Mutating an antibody against a Burkholderia DUF2188 protein

The starting design is an antibody Fv modeled against one face of a helix in a DUF2188 domain-containing protein from the Burkholderia cepacia complex. All complexes here are computer models, and the outcomes are predictions drawn from them, not measurements.

The target sequence, possibly one domain of the protein: MDHDSFRVGDHEYRFNAVPLTDGGWTTSIVHIDHGKFPPNEQRVDGSKRFATEDDARAHAEVMAHDLAKRQLDETHE

The starting heavy and light chains: VH: EVQLVESGGGLIQPGGSLRLSCSASEFTVSDYFMTWVRQAPGKGLEWVSIIFIAGLTFYADSVKGRFSISRDDSRNTLYLQMNSLRAEDTAVYYCARLDFTFPFEYFNFDMDIWGQGTMVTVSS VL: QSALTQPPSASGSPGQSVTISCTGTRSDVGDDLNVSWYQQHPGKAPKLIISENSKRPSGVPARFSGSKSGNRASLTVSGLQTEDEADYYCSSFVFDYFKLVFGTGTKVTVL

Modelled complex:
Amino acid sequence: MDHDSFRVGDHEYRFNAVPLTDGGWTTSIVHIDHGKFPPNEQRVDGSKRFATEDDARAHAEVMAHDLAKRQLDETHE
Amino acid sequence: EVQLVESGGGLIQPGGSLRLSCSASEFTVSDYFMTWVRQAPGKGLEWVSIIFIAGLTFYADSVKGRFSISRDDSRNTLYLQMNSLRAEDTAVYYCARLDFTFPFEYFNFDMDIWGQGTMVTVSS
Amino acid sequence: QSALTQPPSASGSPGQSVTISCTGTRSDVGDDLNVSWYQQHPGKAPKLIISENSKRPSGVPARFSGSKSGNRASLTVSGLQTEDEADYYCSSFVFDYFKLVFGTGTKVTVL
């Protein structure tokens, strides 16, 4: 849907702003591990509220990159 | 070497327009958050604009509506389009590459690579 | 102004320590400030010297150290040397407004 994504190796991160019923916005990230069969899909929703779609989308982008960086660190165990 | 080189500065009259370029070597501009920072003669650093990896843009209040940040992936180059220039826009303009830092609740950006700067003078 | 506030100047003799503060408002940065510090010599671009309040990038001398408490960050230059004479800026991202901000800047003079 209306989202951006990037990949790091087999891992895909989709991030989006999600409208709330009261007129605000929050964040959603979907992490897809294409190295699994079937692909492993996990959803990470944000807990913060934003006044505009752009602010939520910008925050979601940072959250997704942070998640990817943490995932990379875990694979270097 | 990893570097940024600004160009396009010069002397311009108030109300004029100017486009700054920032060419990157040994890294891909669209893989990074990128920013413009300016410094008026004898003054401190002032943030101007940021472009996110996914393309969202944000601006300082002093330039919002007049300046536009963009990039061209085929040229590996960041741009700052400056319109309706004013005397207070006179400054050295730097581009810089950003790397975000932890923890994510209170993340920040490091400007880890800077260009040498290009001088913009707005004068009659 | 929502800028980070720094003293305009600080000075010390060679071998002494100089500490520079960087203070944000609670409304701008809350209780947990995260800053980077930059050194700028005259006519040069700024250089990153402290990341994440206290981490030194590769190649930055150990005499540069940073710390943070609440909305106040500090840069300390111990064992002051003549080449440390420069302008110093803190910087933070105010994510509630998606704005990158610099401190007001501190000129360090070595006497």

Numbering runs sequentially along each chain, not by an antibody scheme. Heavy-chain Phe33, in CDR-H1, rests on target Glu61 and Val62. In CDR-H2, Phe52, Leu56 and Phe58 surround target Ala58, while the backbones of Ile53 and Ala54 hydrogen-bond to target Glu61. CDR-H3 lays Phe100, Phe102, Phe104 and Phe107 along the helix between target Val62 and Lys69. Light-chain Phe98, in CDR-L3, meets target Phe50, Asp55, Ala58 and His59. This design is the first lead, and each mutant is built on and compared with the current lead.

What does heavy-chain Glu105→Arg do in CDR-H3? Predicted binding is greatly reduced. Glu105 has no stable contact with the target in the starting design, yet the mutant cannot be placed with confidence. Reversing the charge may disturb the loop or its electrostatic surroundings, but the contacts offer no explanation.

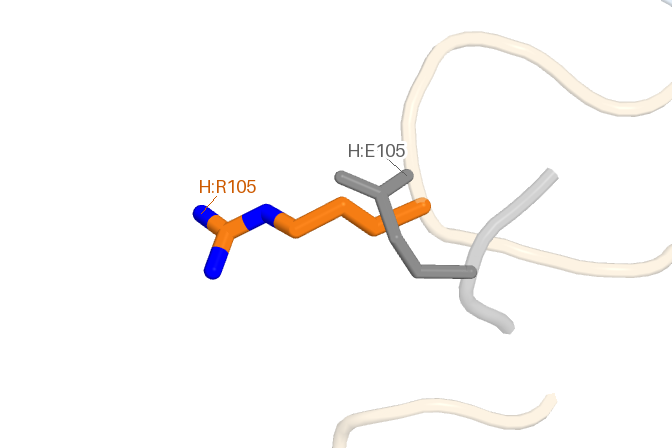
Heavy-chain Glu105→Arg, old side chain in gray and new in orange, with no target residue (blue in these close-ups) near enough to be drawn. Only one of the repeated predictions is pictured each time, with dashes for its possible hydrogen bonds; a bond that most other predictions lack is treated as absent in the text.

How does light-chain Phe95→Glu fare in CDR-L3? It comes out ahead in the prediction. The phenylalanine only grazes target His59, whereas glutamate hydrogen-bonds to it and forms a salt bridge with target Lys48, in the loop before the helix. Heavy-chain Phe100 also gains contact with target Val62. An acid probably suits these polar neighbors better than an underused ring. This mutant becomes the current lead.

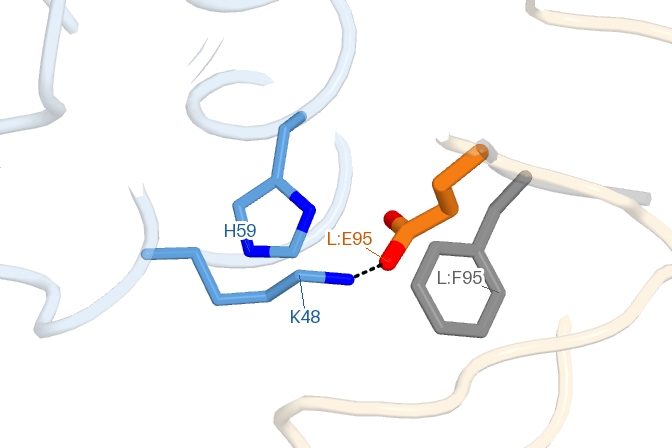
Light-chain Phe95→Glu with target Lys48 and His59.

What follows from heavy-chain Phe102→Trp? Computed binding goes down. Phe102 lies against target Val62 and Asp66, but tryptophan keeps only Asp66, and the salt bridge from light-chain Glu95 to target Lys48 disappears. The larger ring may fit poorly enough to shift the interface. Phe102 stays.

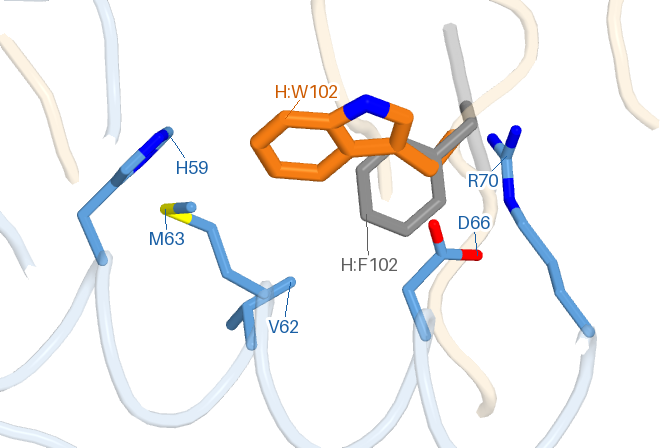
Heavy-chain Phe102→Trp with target His59, Val62, Met63, Asp66 and Arg70.

What is the effect of heavy-chain Phe58→Val / light-chain Asp96→Glu / light-chain Phe98→Leu? The mutant is far less likely to bind, by the model. In the lead, both rings cover target Ala58, Phe98 also reaches target Phe50 and Asp55, and Asp96 has no lasting contact. The mutant settles into no reliable arrangement. Shrinking both rings may leave the start of the helix poorly covered, though no mutation can be singled out.

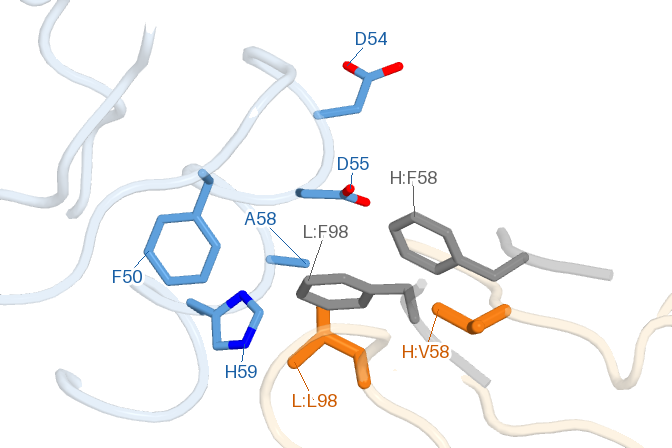
Light-chain Phe98→Leu and heavy-chain Phe58→Val with target Phe50, Asp54, Asp55, Ala58 and His59.

How does the model treat heavy-chain Phe52→Asp / Leu56→Val / Phe109→Tyr? Predicted affinity is much lower, and the docking becomes uncertain. In the lead, Phe52 lies on target Ala58 and Glu61, Leu56 spans target Asp54, Arg57 and Ala58, and Phe109 just brushes target Val62. Trading a ring for an acid beside Glu61 could cost packing and add repulsion, but the other mutations may contribute.

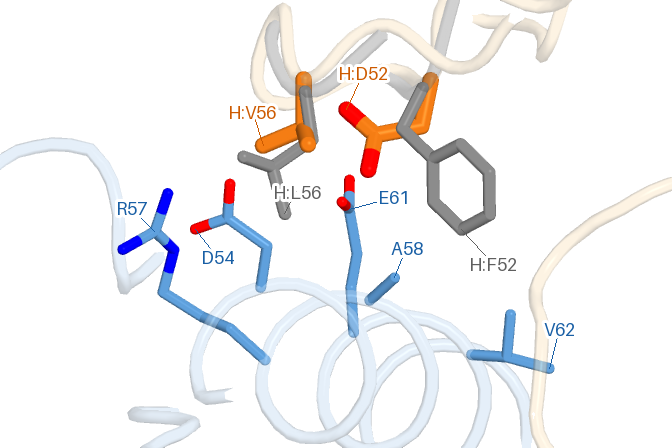
Heavy-chain Phe52→Asp and Leu56→Val, laid onto the lead's pose, with target Asp54, Arg57, Ala58, Glu61 and Val62.

What happens with heavy-chain Phe100→Arg? It falls far behind in the prediction. Phe100 stretches across target Val62, His65, Asp66 and Lys69, and with arginine the model finds no convincing complex. Although arginine could in principle pair with Asp66, it would also approach Lys69 and give up the flat ring that seems to suit this surface.

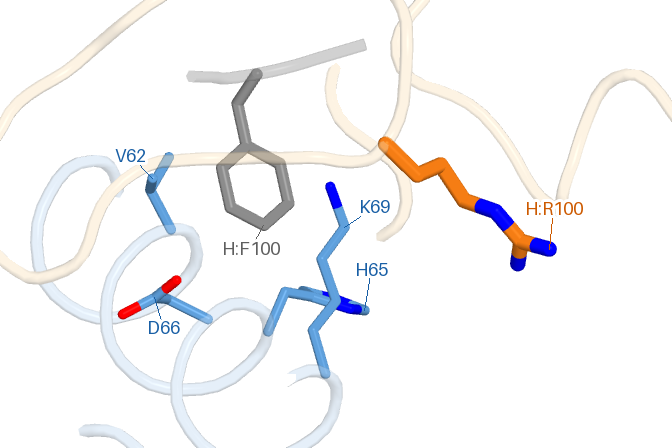
Heavy-chain Phe100→Arg, laid onto the lead's pose, with target Val62, His65, Asp66 and Lys69.

And heavy-chain Phe33→Arg, in CDR-H1? Computed binding drops steeply, leaving no dependable placement. Phe33 covers target Glu61 and Val62. A long, charged side chain is probably hard to accommodate against the valine, even with a glutamate nearby.

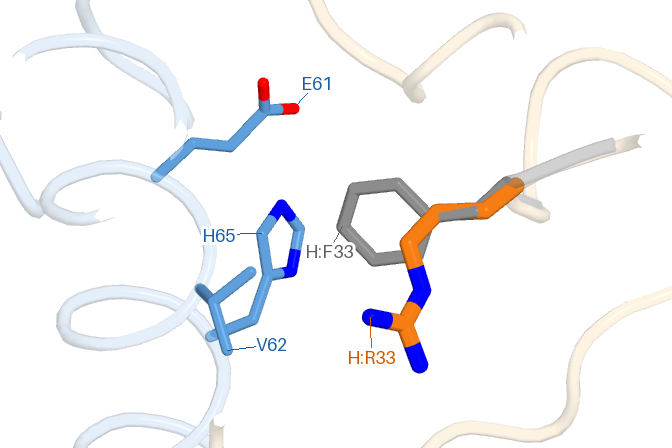
Heavy-chain Phe33→Arg, laid onto the lead's pose, with target Glu61, Val62 and His65.

What comes of heavy-chain Phe100→Tyr / Phe104→Gly / Tyr106→Asp? Predicted binding is greatly improved. Tyr100 keeps a ring on target Val62, His65 and Asp66 and adds hydrogen bonds to the backbone of the latter two. Asp106 forms a salt bridge with target Lys48, where the old tyrosine had no stable contact. Position 104 has no steady hold on the target in either the lead or the mutant, so any effect of glycine is likely indirect.

Elsewhere, light-chain Glu95 gains packing on target Phe50, and light-chain Asp96 hydrogen-bonds to the backbone of target Ala51 while nearing the like-charged Asp55. Heavy-chain Asp99 loses a salt bridge to target Lys69, and light-chain Phe98 loses its packing on Asp55. The new polar bonds plausibly outweigh these costs, but the credit cannot be divided. All three mutations pass into the new lead.

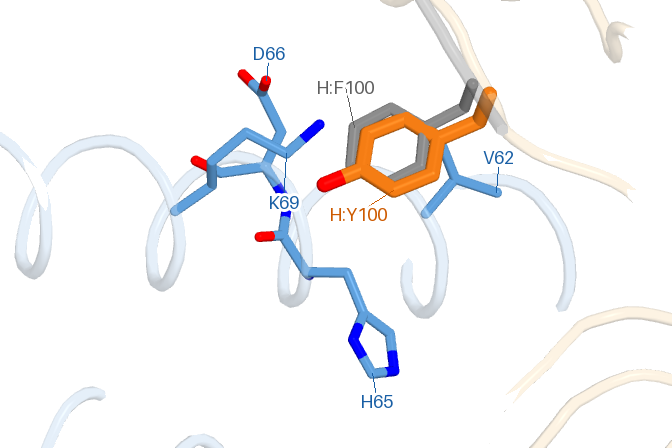
Heavy-chain Phe100→Tyr with target Val62, His65, Asp66 and Lys69.

Where does heavy-chain Phe52→Leu / heavy-chain Tyr100→Pro / light-chain Asp96→Glu land? It comes out far behind in the prediction. Leu52 preserves the contacts with target Ala58 and Glu61. Pro100 gives up tyrosine's packing and hydrogen bonds, making only a backbone hydrogen bond to target Lys69. Glu96 loses its hold on target Ala51 and merely skims Asp55. Heavy-chain Asp99 regains its salt bridge to Lys69, but light-chain Glu95 and Tyr97 lose packing on the target loop from Phe50 to Thr52. Either set of losses could matter.

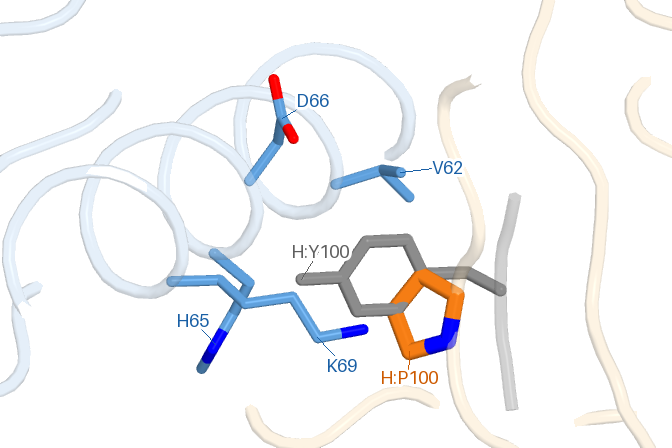
Heavy-chain Tyr100→Pro with target Val62, His65, Asp66 and Lys69.

What does heavy-chain Tyr100→Lys do? Predicted affinity is far lower. The tyrosine's packing and hydrogen bonds along the helix give way to a complex the model cannot resolve. As with arginine, a positive charge near target Asp66 appears to be no substitute for the ring.

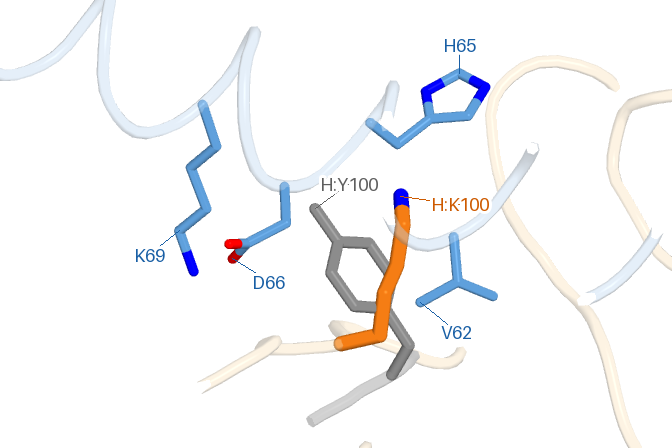
Heavy-chain Tyr100→Lys with target Val62, His65, Asp66 and Lys69.

How does heavy-chain Ile53→Arg / Phe102→Lys / Phe107→Leu fare? By the model, binding is much less likely, and no trustworthy pose emerges. In the lead, Ile53 leans on target His65, Phe102 covers target His59, Val62, Met63 and Asp66, and Phe107 shares His59 and Val62. Putting charges into these packed positions is a plausible cause, and the result says little about leucine alone.

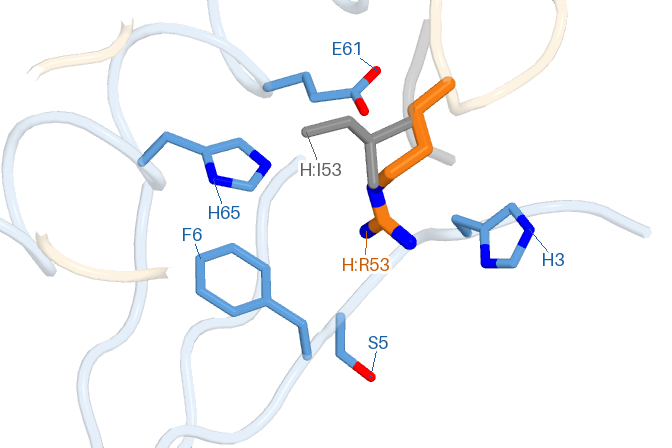
Heavy-chain Ile53→Arg with target His3, Ser5, Phe6, Glu61 and His65.

What is the effect of heavy-chain Tyr100→Asn? Computed binding goes down sharply, and the model loses its confidence in the docking. Asparagine can hydrogen-bond, but it is probably too short to cover target Val62, His65 and Asp66 as tyrosine does. Since it is neutral, positive charge cannot be the whole problem at this position.

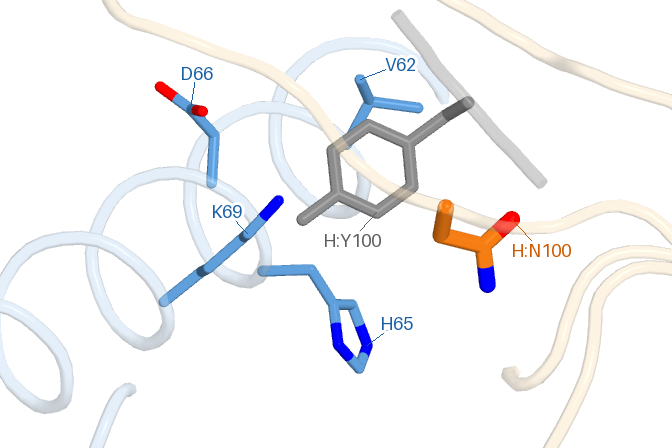
Heavy-chain Tyr100→Asn with target Val62, His65, Asp66 and Lys69.

What happens with heavy-chain Phe107→Ile? Predicted affinity is higher. Isoleucine contacts target His59 and Val62, just as phenylalanine does, and light-chain Glu95 now packs against His59 too. Two hydrogen bonds are lost, from heavy-chain Tyr100 to the backbone of target Asp66 and from the backbone of light-chain Phe98 to target Asp55. The compact, branched side chain may fit better, though the contacts do not clearly account for the gain. This mutant takes over as the lead.

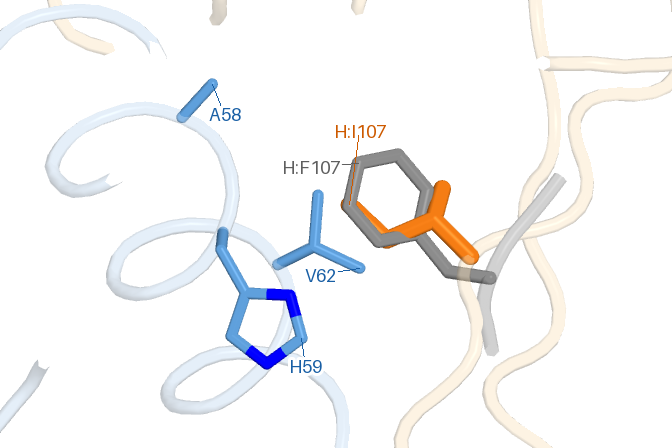
Heavy-chain Phe107→Ile with target Ala58, His59 and Val62.

What follows from heavy-chain Phe52→Val / heavy-chain Phe102→Ser / light-chain Phe98→Asp? Predicted binding is severely reduced, with no settled complex. In the lead, Phe52 and Phe98 both lie on target Ala58, and Phe102 covers the patch around target Val62 and Met63. The mutant strips much of this nonpolar surface and may bring an acid near target Asp55. The separate costs are unknown.

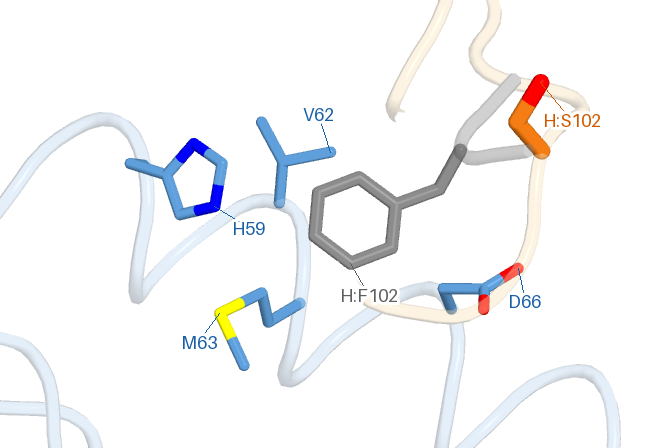
Heavy-chain Phe102→Ser with target His59, Val62, Met63 and Asp66.

How does the model treat heavy-chain Phe33→Leu? Predicted binding is essentially unchanged. Leucine loses target Val62 and only grazes Glu61. The hydrogen bonds from heavy-chain Tyr100 and light-chain Phe98 return, and light-chain Asp96 packs on target Ala51, but light-chain Glu95 lets go of target His59 and Phe98 leaves Ala58. These shifts may cancel. Position 33 seems to tolerate a smaller nonpolar residue where it rejects arginine, but without a gain the lead keeps Phe33.

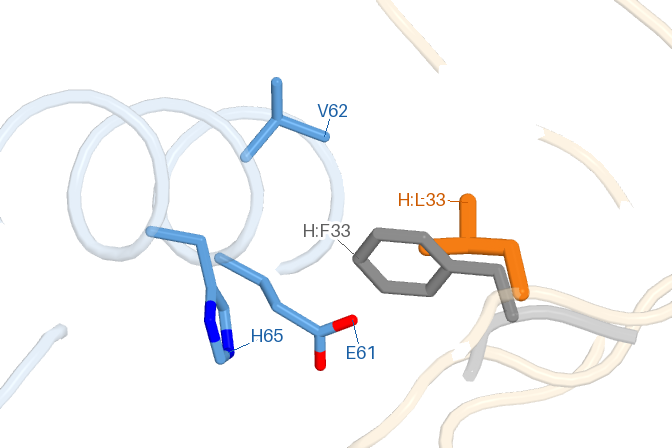
Heavy-chain Phe33→Leu with target Glu61, Val62 and His65.

What comes of heavy-chain Phe33→Gln / Phe58→Val / Phe109→Leu? The prediction puts it far behind, unable to fix its position on the target. The mutations remove the rings covering target Glu61 and Val62 (Phe33), lying on target Asp54 and Ala58 (Phe58), and brushing Val62 (Phe109). A polar residue at 33 could be costly, as could valine at 58, which appears in an earlier mutant that also fares badly. Neither is tested alone.

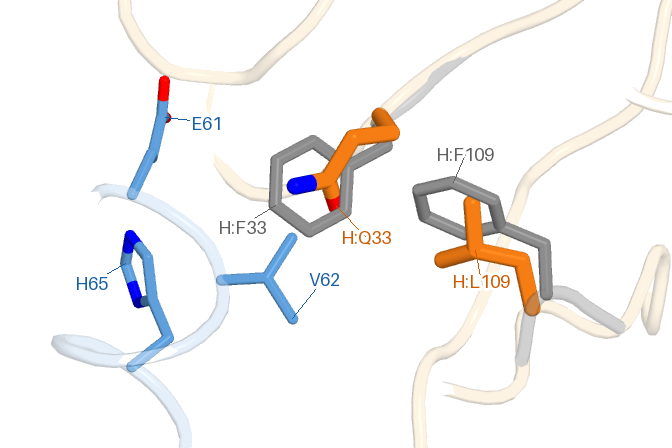
Heavy-chain Phe33→Gln and Phe109→Leu, laid onto the lead's pose, with target Glu61, Val62 and His65.

What does light-chain Tyr97→Phe do? Computed binding stays about level. The backbone hydrogen bond to target Asp55 survives, while packing on target Ala51 and Thr52 is lost, along with the contact between heavy-chain Ile107 and target His59. The hydroxyl apparently contributes little overall, and the lead retains Tyr97.

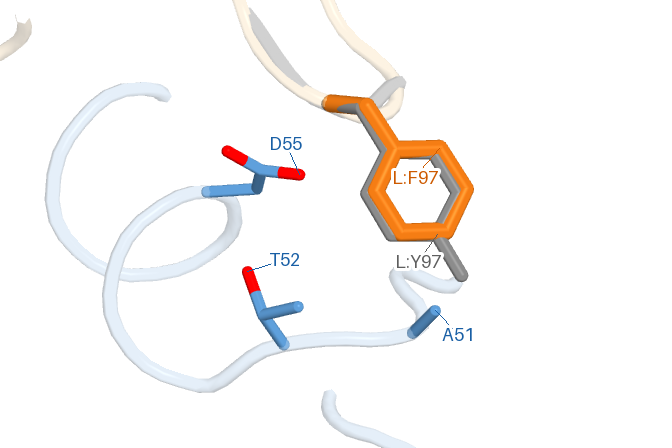
Light-chain Tyr97→Phe with target Ala51, Thr52 and Asp55.

The best design overall carries heavy-chain Phe100→Tyr / Phe104→Gly / Tyr106→Asp / Phe107→Ile and light-chain Phe95→Glu. It comes out far ahead of the start in the prediction, with a confidently modeled interface.

Its sequences: VH: EVQLVESGGGLIQPGGSLRLSCSASEFTVSDYFMTWVRQAPGKGLEWVSIIFIAGLTFYADSVKGRFSISRDDSRNTLYLQMNSLRAEDTAVYYCARLDYTFPGEDINFDMDIWGQGTMVTVSS VL: QSALTQPPSASGSPGQSVTISCTGTRSDVGDDLNVSWYQQHPGKAPKLIISENSKRPSGVPARFSGSKSGNRASLTVSGLQTEDEADYYCSSFVEDYFKLVFGTGTKVTVL

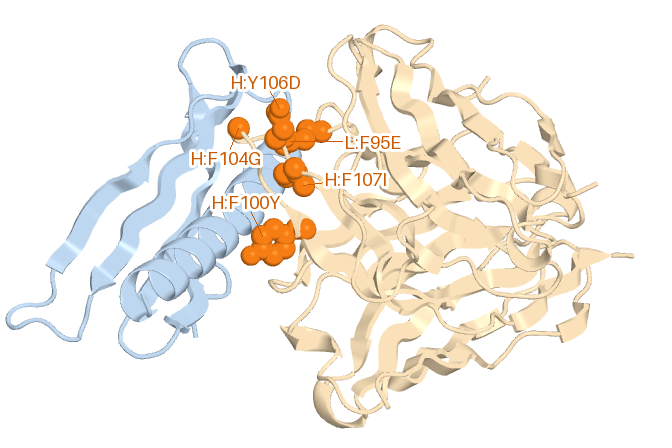
The whole final complex, with the target in pale blue, the binder in pale orange and the side chains that differ from the start as orange spheres.

The predictions favor a binder that covers the target helix with nonpolar side chains. Heavy-chain 100, over target Val62, His65, Asp66 and Lys69, calls for an aromatic ring, with tyrosine adding a hydrogen bond to the target backbone. Heavy-chain 102 does better with phenylalanine than tryptophan, 107 does better with isoleucine than phenylalanine, and 33 accepts phenylalanine or leucine. Around target Ala58, the safest choice is to keep heavy-chain Phe52, Leu56 and Phe58 and light-chain Phe98, although these are changed only in combinations. The backbones of heavy-chain 53 and 54 hold target Glu61.

Toward target Lys48, the predictions favor acids. Light-chain Glu95 forms a salt bridge there and hydrogen-bonds to target His59. Heavy-chain Asp106 also pairs with Lys48, though it is introduced only with other mutations. In the best design, heavy-chain Glu105 hydrogen-bonds to target Ser47 and, through its backbone, to Lys48.

The predictions argue against arginine at heavy-chain 33 or 105, against arginine, lysine or asparagine at heavy-chain 100, and against removing several of the rings on the helix at once.